# Reshaping a minibinder against a Parcubacteria deaminase

Our target was a CMP/dCMP-type deaminase domain-containing protein from the Parcubacteria group.

Target sequence: MEYTNITEEDRELIDAATTVIQKNFLYGKHHVGSAVRSKSGKIYVGVHLESQNIDVCAEHVAMGMVVSNGEREFDSIVAITMWDVPKPTIILPCNTCRELINFYGPETWVILEINGGPKKCKAKDLITLA

The site spanned loops, strands and helices. It offered acidic side chains at Glu50, Asp55 and Asp84, an aromatic surface at Trp83, and a stretch from Leu92 to Arg98 that mixed nonpolar surface with hydrogen-bonding groups. Against it we had a helical minibinder of 86 residues.

Starting binder: SIEAVKQAIRDLMDAVERGDKQARYDARRALKREMEAAGLDEDTASHSNLKLAGTALQGHAPRDSLLFDSRALLRALDEYERRLNQ

The two are predicted to dock like this:
Amino acid sequence: MEYTNITEEDRELIDAATTVIQKNFLYGKHHVGSAVRSKSGKIYVGVHLESQNIDVCAEHVAMGMVVSNGEREFDSIVAITMWDVPKPTIILPCNTCRELINFYGPETWVILEINGGPKKCKAKDLITLA
Amino acid sequence: SIEAVKQAIRDLMDAVERGDKQARYDARRALKREMEAAGLDEDTASHSNLKLAGTALQGHAPRDSLLFDSRALLRALDEYERRLNQ
């Protein structure tokens, strides 16, 4: 898999996801924040929801906000966890998030942590891991 | 060891299947520790895909997504071991 270096706009997206989960973290309920940049350049955020039996991914919430605001084209996405880590940490989207992102935009950039730092690759290249 | 990593993944799957939220958290912590102990959390050409797949399990994803990614990582670890034994 080939990775692309992030841009300053991508760092802004990481900061947005980090901020939303820093403000809203609650052990057992809200552990992950996500930020999505639409093709128009606007940033939308989402926070993970957890109960005993249900998990709603932060990415799903953030993507839902894009659509709720009348847009349907995605540029880039990132997720940040604060669960059981010494600092806010980039994570890879889960299987269902990878499928959803790819369905709506195979060319969407997914920011991830690899080779000692943040990189990005396209959603279509994440559909099959291993 | 790679076997300890596999056991942590199986413990995670078991906790998910029985709906034990605390056991799920415990298994995720164990997985992180065992991947580090096995050197699989390093960014190398032979390990980068295994590390990346492991980080998917550190998210708080729906039950079926966790099970899918767990099975995928177990298969990847089996293939990695087979290559090491050649």

Every structure and binding outcome here came from computation, and none was measured. In each trial, a script made substitutions in the best binder so far, which we will call the reference.

## Trial 1: Y25M

We began in binder helix 2, where Tyr25 lay against the target's Tyr27, His31 and Trp83 and hydrogen-bonded to Glu50. Methionine here was predicted to weaken binding, so the starting design remained the reference. Met25 kept only the Trp83 contact, probably because a flexible thioether could replace neither the broad ring nor its hydroxyl.

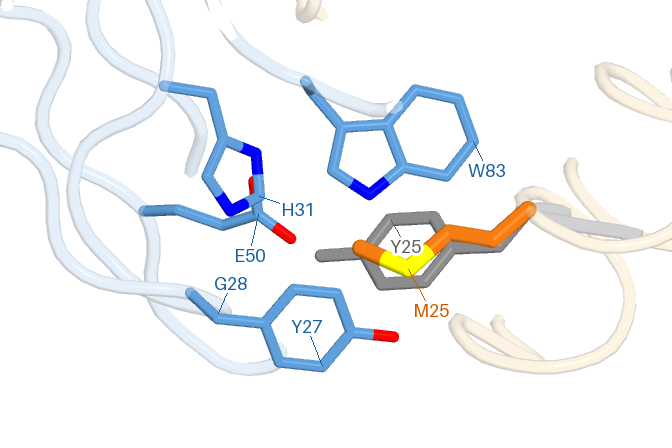
Y25M near target His31, Glu50 and Trp83, with the old side chain gray, the new one orange and target residues blue. Here and below, any dashes link polar atoms that lie close in one sampled model; the text counts only contacts that most of the models share.

## Trial 2: D43N

Asp43, in a binder loop, touched target Asn115 and hydrogen-bonded to the backbone of Asn115 and Gly116. Exchanging its acid for an amide was predicted to be neutral, and the reference stood. Asn43 still touched Asn115 but lost the hydrogen bonds, suggesting that they contributed little overall.

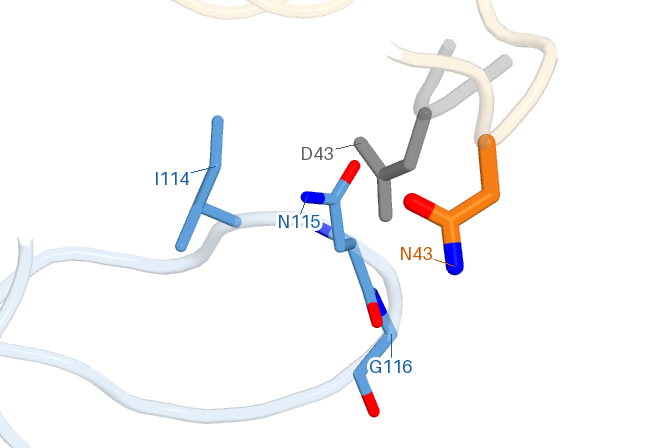
D43N beside target Ile114, Asn115 and Gly116.

## Trial 3: H60N

In another binder loop, His60 contacted the target's His31, His48 and Trp83, with hydrogen bonds to His31 and Glu50. With asparagine in its place, predicted affinity increased, giving us a new reference. Asn60 kept its interactions with His31 and His48 but gave up Glu50 and Trp83. Those losses do not explain a gain, although a smaller polar residue may have fitted more comfortably.

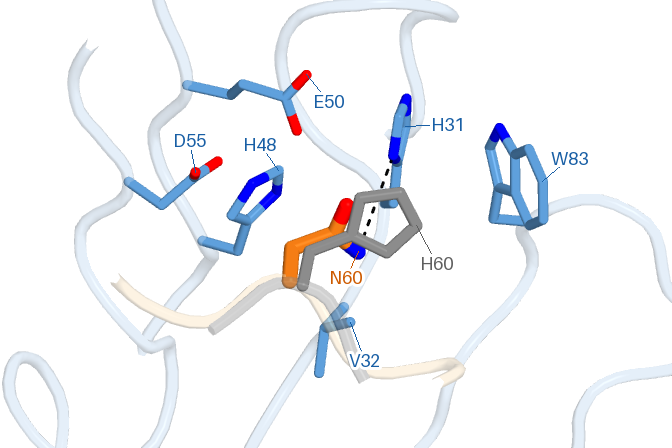
H60N among target His31, His48, Glu50 and Trp83.

## Trial 4: K21S

Lys21 of binder helix 2 formed a salt bridge with target Glu50, rested against Gln52 and hydrogen-bonded to the Gly28 backbone. Shortening it to serine was predicted to be strongly deleterious, and lysine stayed. The variant could not be placed reliably on the target. Serine presumably lacked both the reach and the positive charge to engage this acidic patch.

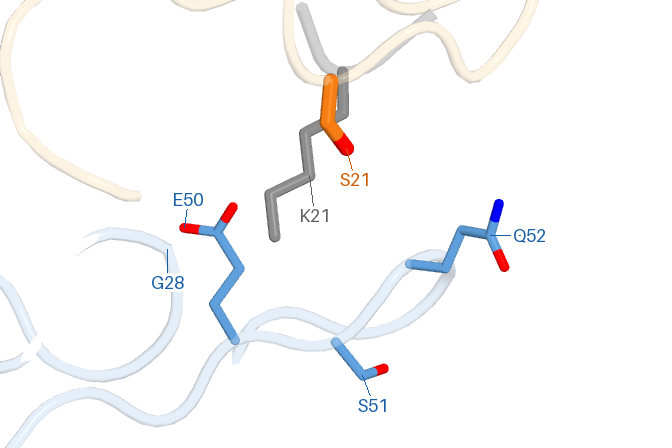
K21S with target Gly28, Glu50, Ser51 and Gln52.

## Trial 5: A76L

Ala76, in binder helix 4, had no lasting contact with the target. Leucine there was predicted to boost binding and was carried forward. Leu76 made no consistent contact either, so the interface offers no explanation. Better packing within the binder is one possibility.

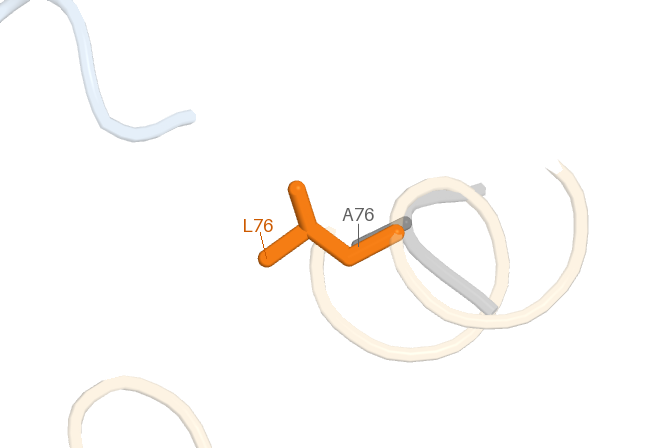
A76L, with no target residue near enough to be drawn.

## Trial 6: R28T/K32H

Two positions in binder helix 2 changed together. Arg28 had leaned on target Trp83, while Lys32 had met Asp84 through packing, a salt bridge and a hydrogen bond to its backbone. Predicted binding was stronger, and both substitutions entered the reference.

Thr28 still touched Trp83, and His32 contacted both Trp83 and Asp84, hydrogen-bonding to the latter. Elsewhere, binder Gln58 gained a hydrogen bond to target Thr81, while binder Arg29 lost its salt bridge to Asp84. Shorter side chains may have settled better around the tryptophan, but this trial alone could not credit either substitution.

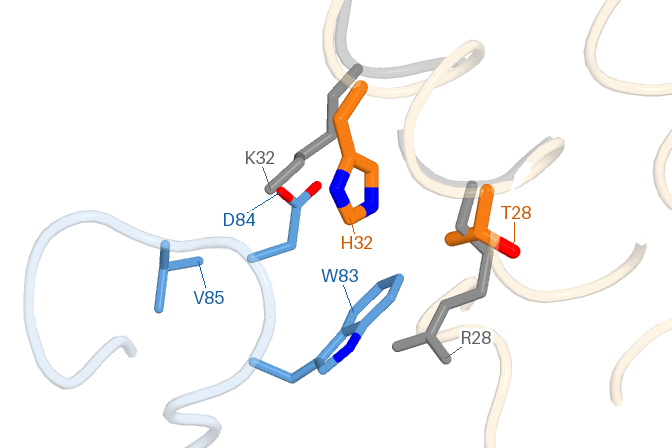
R28T/K32H beside target Trp83, Asp84 and Val85.

## Trial 7: K51R

Lys51 sat in binder helix 3 without a regular partner on the target. Its replacement by arginine was predicted to be beneficial, and the reference was updated. Arg51 hydrogen-bonded to the backbone of target Glu113, and binder Asn49 gained contact with target Leu129. Since the charge was unchanged, the advantage probably came from the reach and hydrogen-bonding geometry of the guanidinium group.

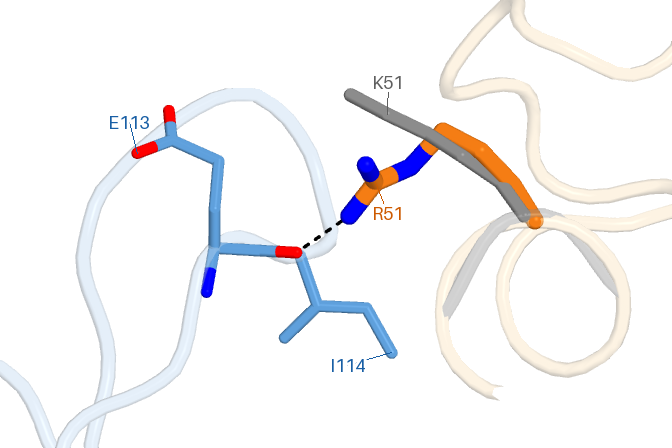
K51R next to target Glu113 and Ile114.

## Trial 8: H32R

We returned to binder His32, which touched target Trp83 and hydrogen-bonded to Asp84. Predicted affinity decreased with arginine, so histidine was retained. Arg32 formed a salt bridge with Asp84 and bonded to its backbone, but left Trp83, and binder Arg33 lost its own bridge to Asp84. The new ion pair may simply have displaced another, at the cost of useful ring packing.

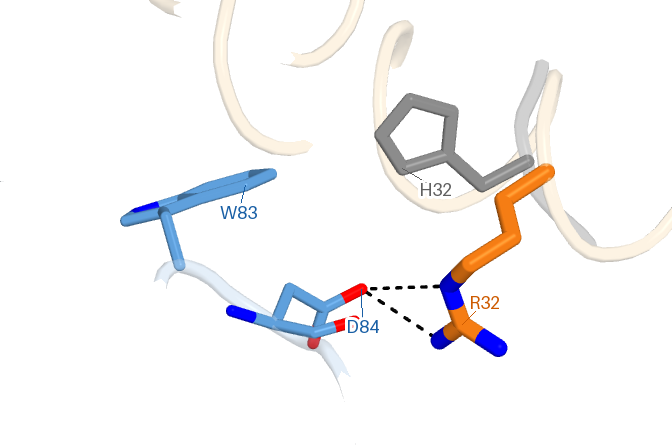
H32R with target Trp83 and Asp84.

## Trial 9: A56I/N60H

Ala56 in binder helix 3 rested on target Leu92, and the binder's loop residue Asn60 touched target His48. Introducing isoleucine while restoring histidine was predicted to diminish binding greatly, and neither was kept.

Ile56 reached Leu92 and Cys94, while His60 contacted the target's His31, Val32, His48 and Trp83. Binder His32, however, lost Trp83, and binder Ser48 lost target Ile114. Added bulk may have shifted the binder on the site. That reading agrees with trial 3, although isoleucine's share remained unknown.

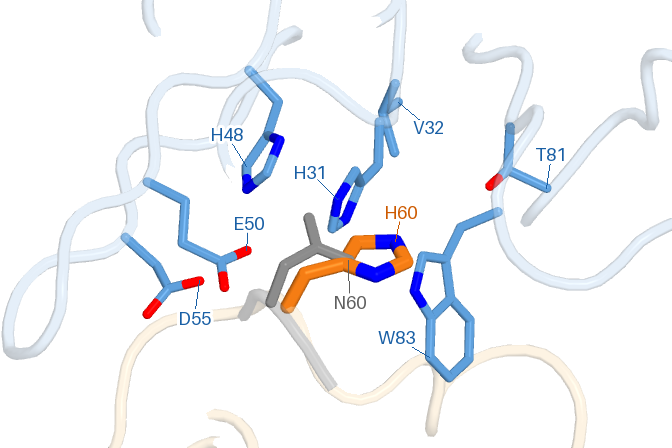
N60H among target His31, Val32, His48 and Trp83.

## Trial 10: G19A/A56Y

The binder's loop residue Gly19 only grazed target Gln52, while Ala56 sat against target Leu92. With alanine and tyrosine in their respective places, predicted binding was much weaker, leaving the reference unchanged.

Ala19 made a backbone hydrogen bond to Gln52. Tyr56 spread over the target's Leu92, Pro93 and Cys94 and hydrogen-bonded to Arg98. Meanwhile, binder Lys21 traded its links to target Ser51 and Asp55 for one to Gly28. A large residue at 56 may again have disturbed the wider fit, though neither trial tested that position alone.

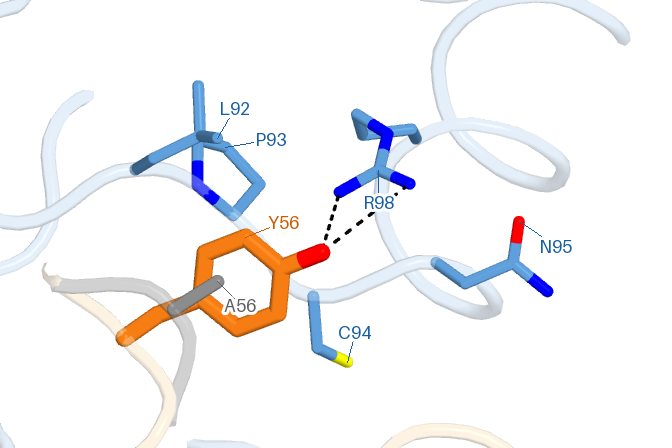
A56Y beside target Leu92, Pro93, Cys94 and Arg98.

## Trial 11: S48R

Ser48, in binder helix 3, lay against target Ile114. Arginine at this position was predicted to be deleterious and was dropped. Arg48 kept Ile114, reached target Tyr3 and hydrogen-bonded to Asn115, but binder Leu52 came away from the target's Leu92 and Leu112. The new contacts were apparently a poor exchange for that hydrophobic packing.

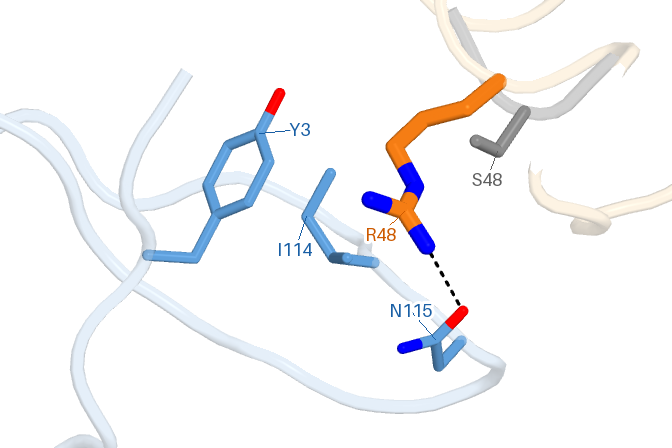
S48R with target Tyr3, Ile114 and Asn115.

## Trial 12: G19P

Next, binder Gly19, with its faint contact to target Gln52, became proline. Predicted affinity was essentially unchanged, so glycine remained. Pro19 had no persistent target contact, and a few interactions shifted elsewhere. Tolerance of such a constrained residue hints that tyrosine at 56 was the larger problem in trial 10.

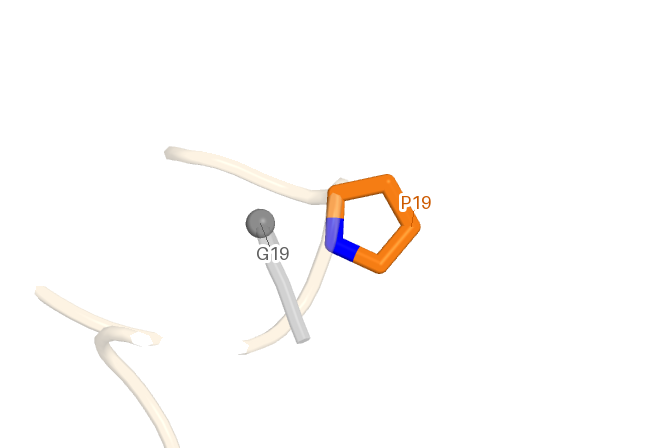
G19P, with no target residue close enough to appear.

## Trial 13: S65I

Ser65 in binder helix 4 nestled against target Cys94 and hydrogen-bonded to both the backbone and side chain of Thr96. Isoleucine was predicted to weaken binding sharply and was not adopted. No dependable bound arrangement emerged. The likely difficulty was that a branched hydrocarbon removed the hydroxyl while demanding more room.

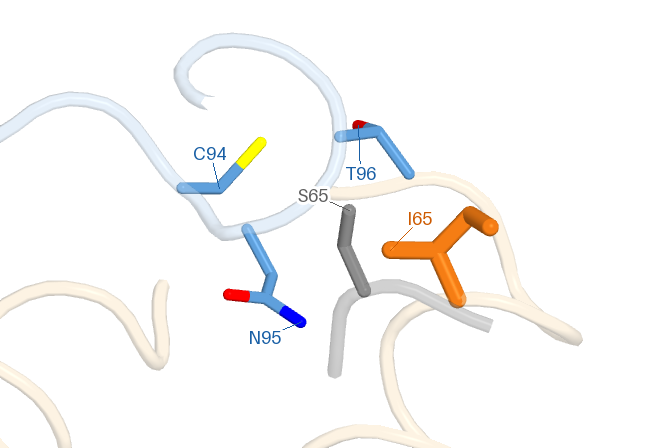
S65I against target Cys94, Asn95 and Thr96.

## Trial 14: P62D/F68Q

The binder's loop residue Pro62 touched target Cys57, and Phe68 in helix 4 covered target Asn95. Together, aspartate and glutamine were predicted to diminish binding, so the reference held. Asp62 exchanged the Cys57 contact for a hydrogen bond to target Thr96, while Gln68 stayed on Asn95. Loss of loop rigidity or of nonpolar surface could have been responsible, but the substitutions were not separated.

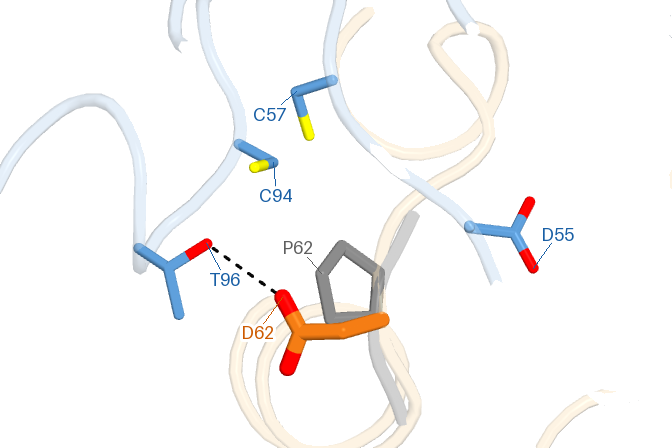
P62D near target Asp55, Cys57, Cys94 and Thr96.

## Trial 15: Y25N

Binder Tyr25 now contacted the target's His31, Glu50 and Trp83, still hydrogen-bonding to Glu50. When it became asparagine, predicted affinity decreased, and tyrosine was kept. Like methionine earlier, Asn25 touched only Trp83. With both a nonpolar and a polar replacement falling short, the position seemed to favor a ring and a far-reaching hydroxyl together.

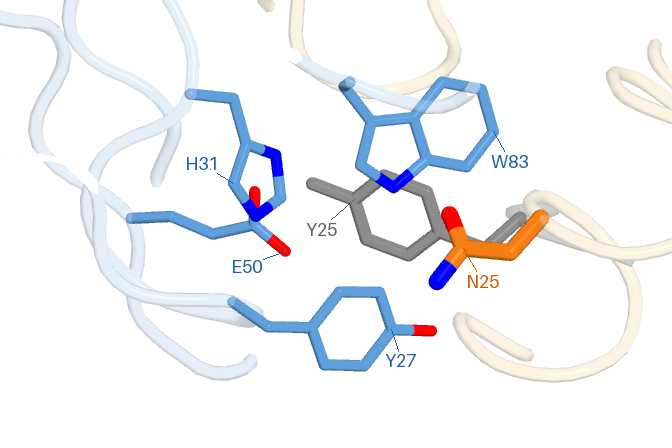
Y25N with target Tyr27, His31, Glu50 and Trp83.

## Trial 16: Q58E/R75P

Gln58, in a binder loop, touched target Thr81 and Ile91 and hydrogen-bonded to Thr81. Arg75, in binder helix 4, just brushed target Ala130. The glutamate and proline combination was predicted to be highly deleterious and was discarded.

Glu58 kept the hydrogen bond but lost the packing, and Pro75 had no stable target contact. Proline may have disrupted the helix, or a charge near Ile91 may have been costly to strip of water. We could not tell which mattered more.

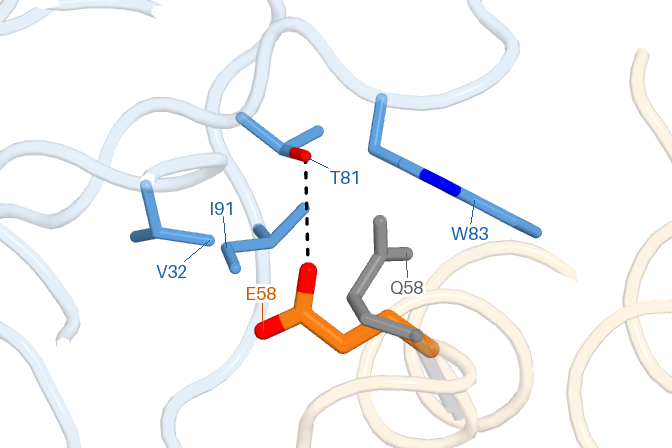
Q58E among target Val32, Thr81, Trp83 and Ile91.

## Trial 17: S65M

Methionine was then tried at binder Ser65, which adjoined target Cys94 and hydrogen-bonded to Thr96. Predicted binding was far weaker, and serine stayed. As with isoleucine, the complex could not be modelled with confidence. Methionine is flexible and unbranched, so the shared problem was probably extra size, the missing hydroxyl, or both.

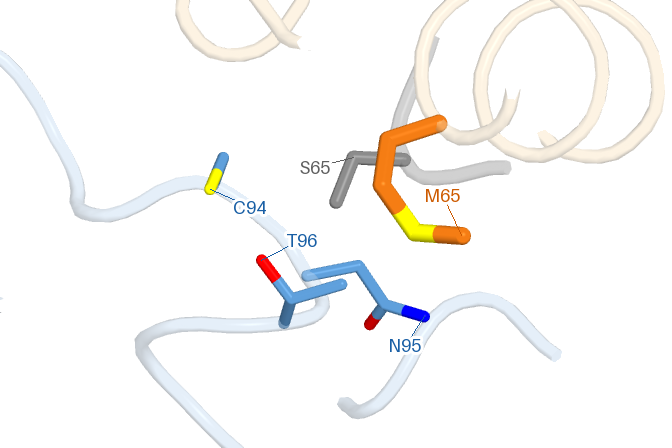
S65M beside target Cys94, Asn95 and Thr96.

## Trial 18: T28R

Binder Thr28, which rested on target Trp83, was returned to its original arginine. The reversal was predicted to weaken binding, so threonine remained. Arg28 still touched Trp83, but binder His32 lost its contact with that ring and its hydrogen bond to target Asp84. This isolated a benefit of threonine in this background, plausibly from leaving room for His32 one helical turn away.

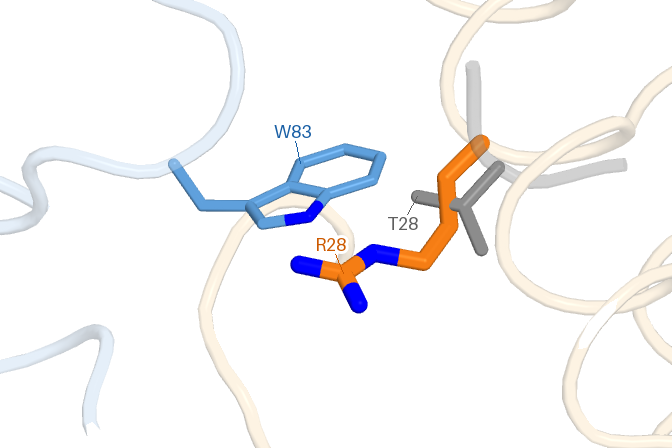
T28R against target Trp83.

## What this target wants from a binder

The best design overall was the reference established in trial 7. It carried R28T/K32H/K51R/H60N/A76L, had a confidently modelled interface, and was predicted to bind far more strongly than the start.

Final binder: SIEAVKQAIRDLMDAVERGDKQARYDATRALHREMEAAGLDEDTASHSNLRLAGTALQGNAPRDSLLFDSRALLRLLDEYERRLNQ

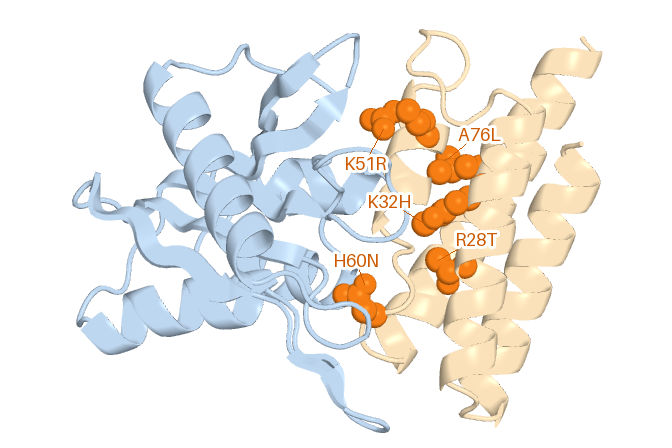
The whole final complex, with the target pale blue, the binder pale orange and side chains that differ from the start as orange spheres.

The predictions favored a long, positive side chain at binder position 21, facing target Glu50 and Asp55, and a small hydroxyl-bearing one at 65, facing Thr96. Around target Trp83, they preferred tyrosine at 25, compact threonine at 28 and histidine at 32. They also favored arginine at 51 to reach the Glu113 backbone, asparagine over histidine at 60, and leucine at 76 for reasons the contacts left unexplained. Binder Leu52's hydrophobic packing appeared worth preserving, whereas positions 19 and 43 tolerated the single substitutions tried.

The predictions disfavored shortening Lys21, putting bulky nonpolar residues at 65, and placing arginine at 28, 32 or 48. Paired substitutions gave less certain warnings against bulk at 56, acids at 58 or 62, glutamine at 68 and proline within helix 4. Across this site, a larger side chain often gained contacts while its neighbors lost theirs, and predicted binding tended to favor the residue that let the surrounding interface stay in place.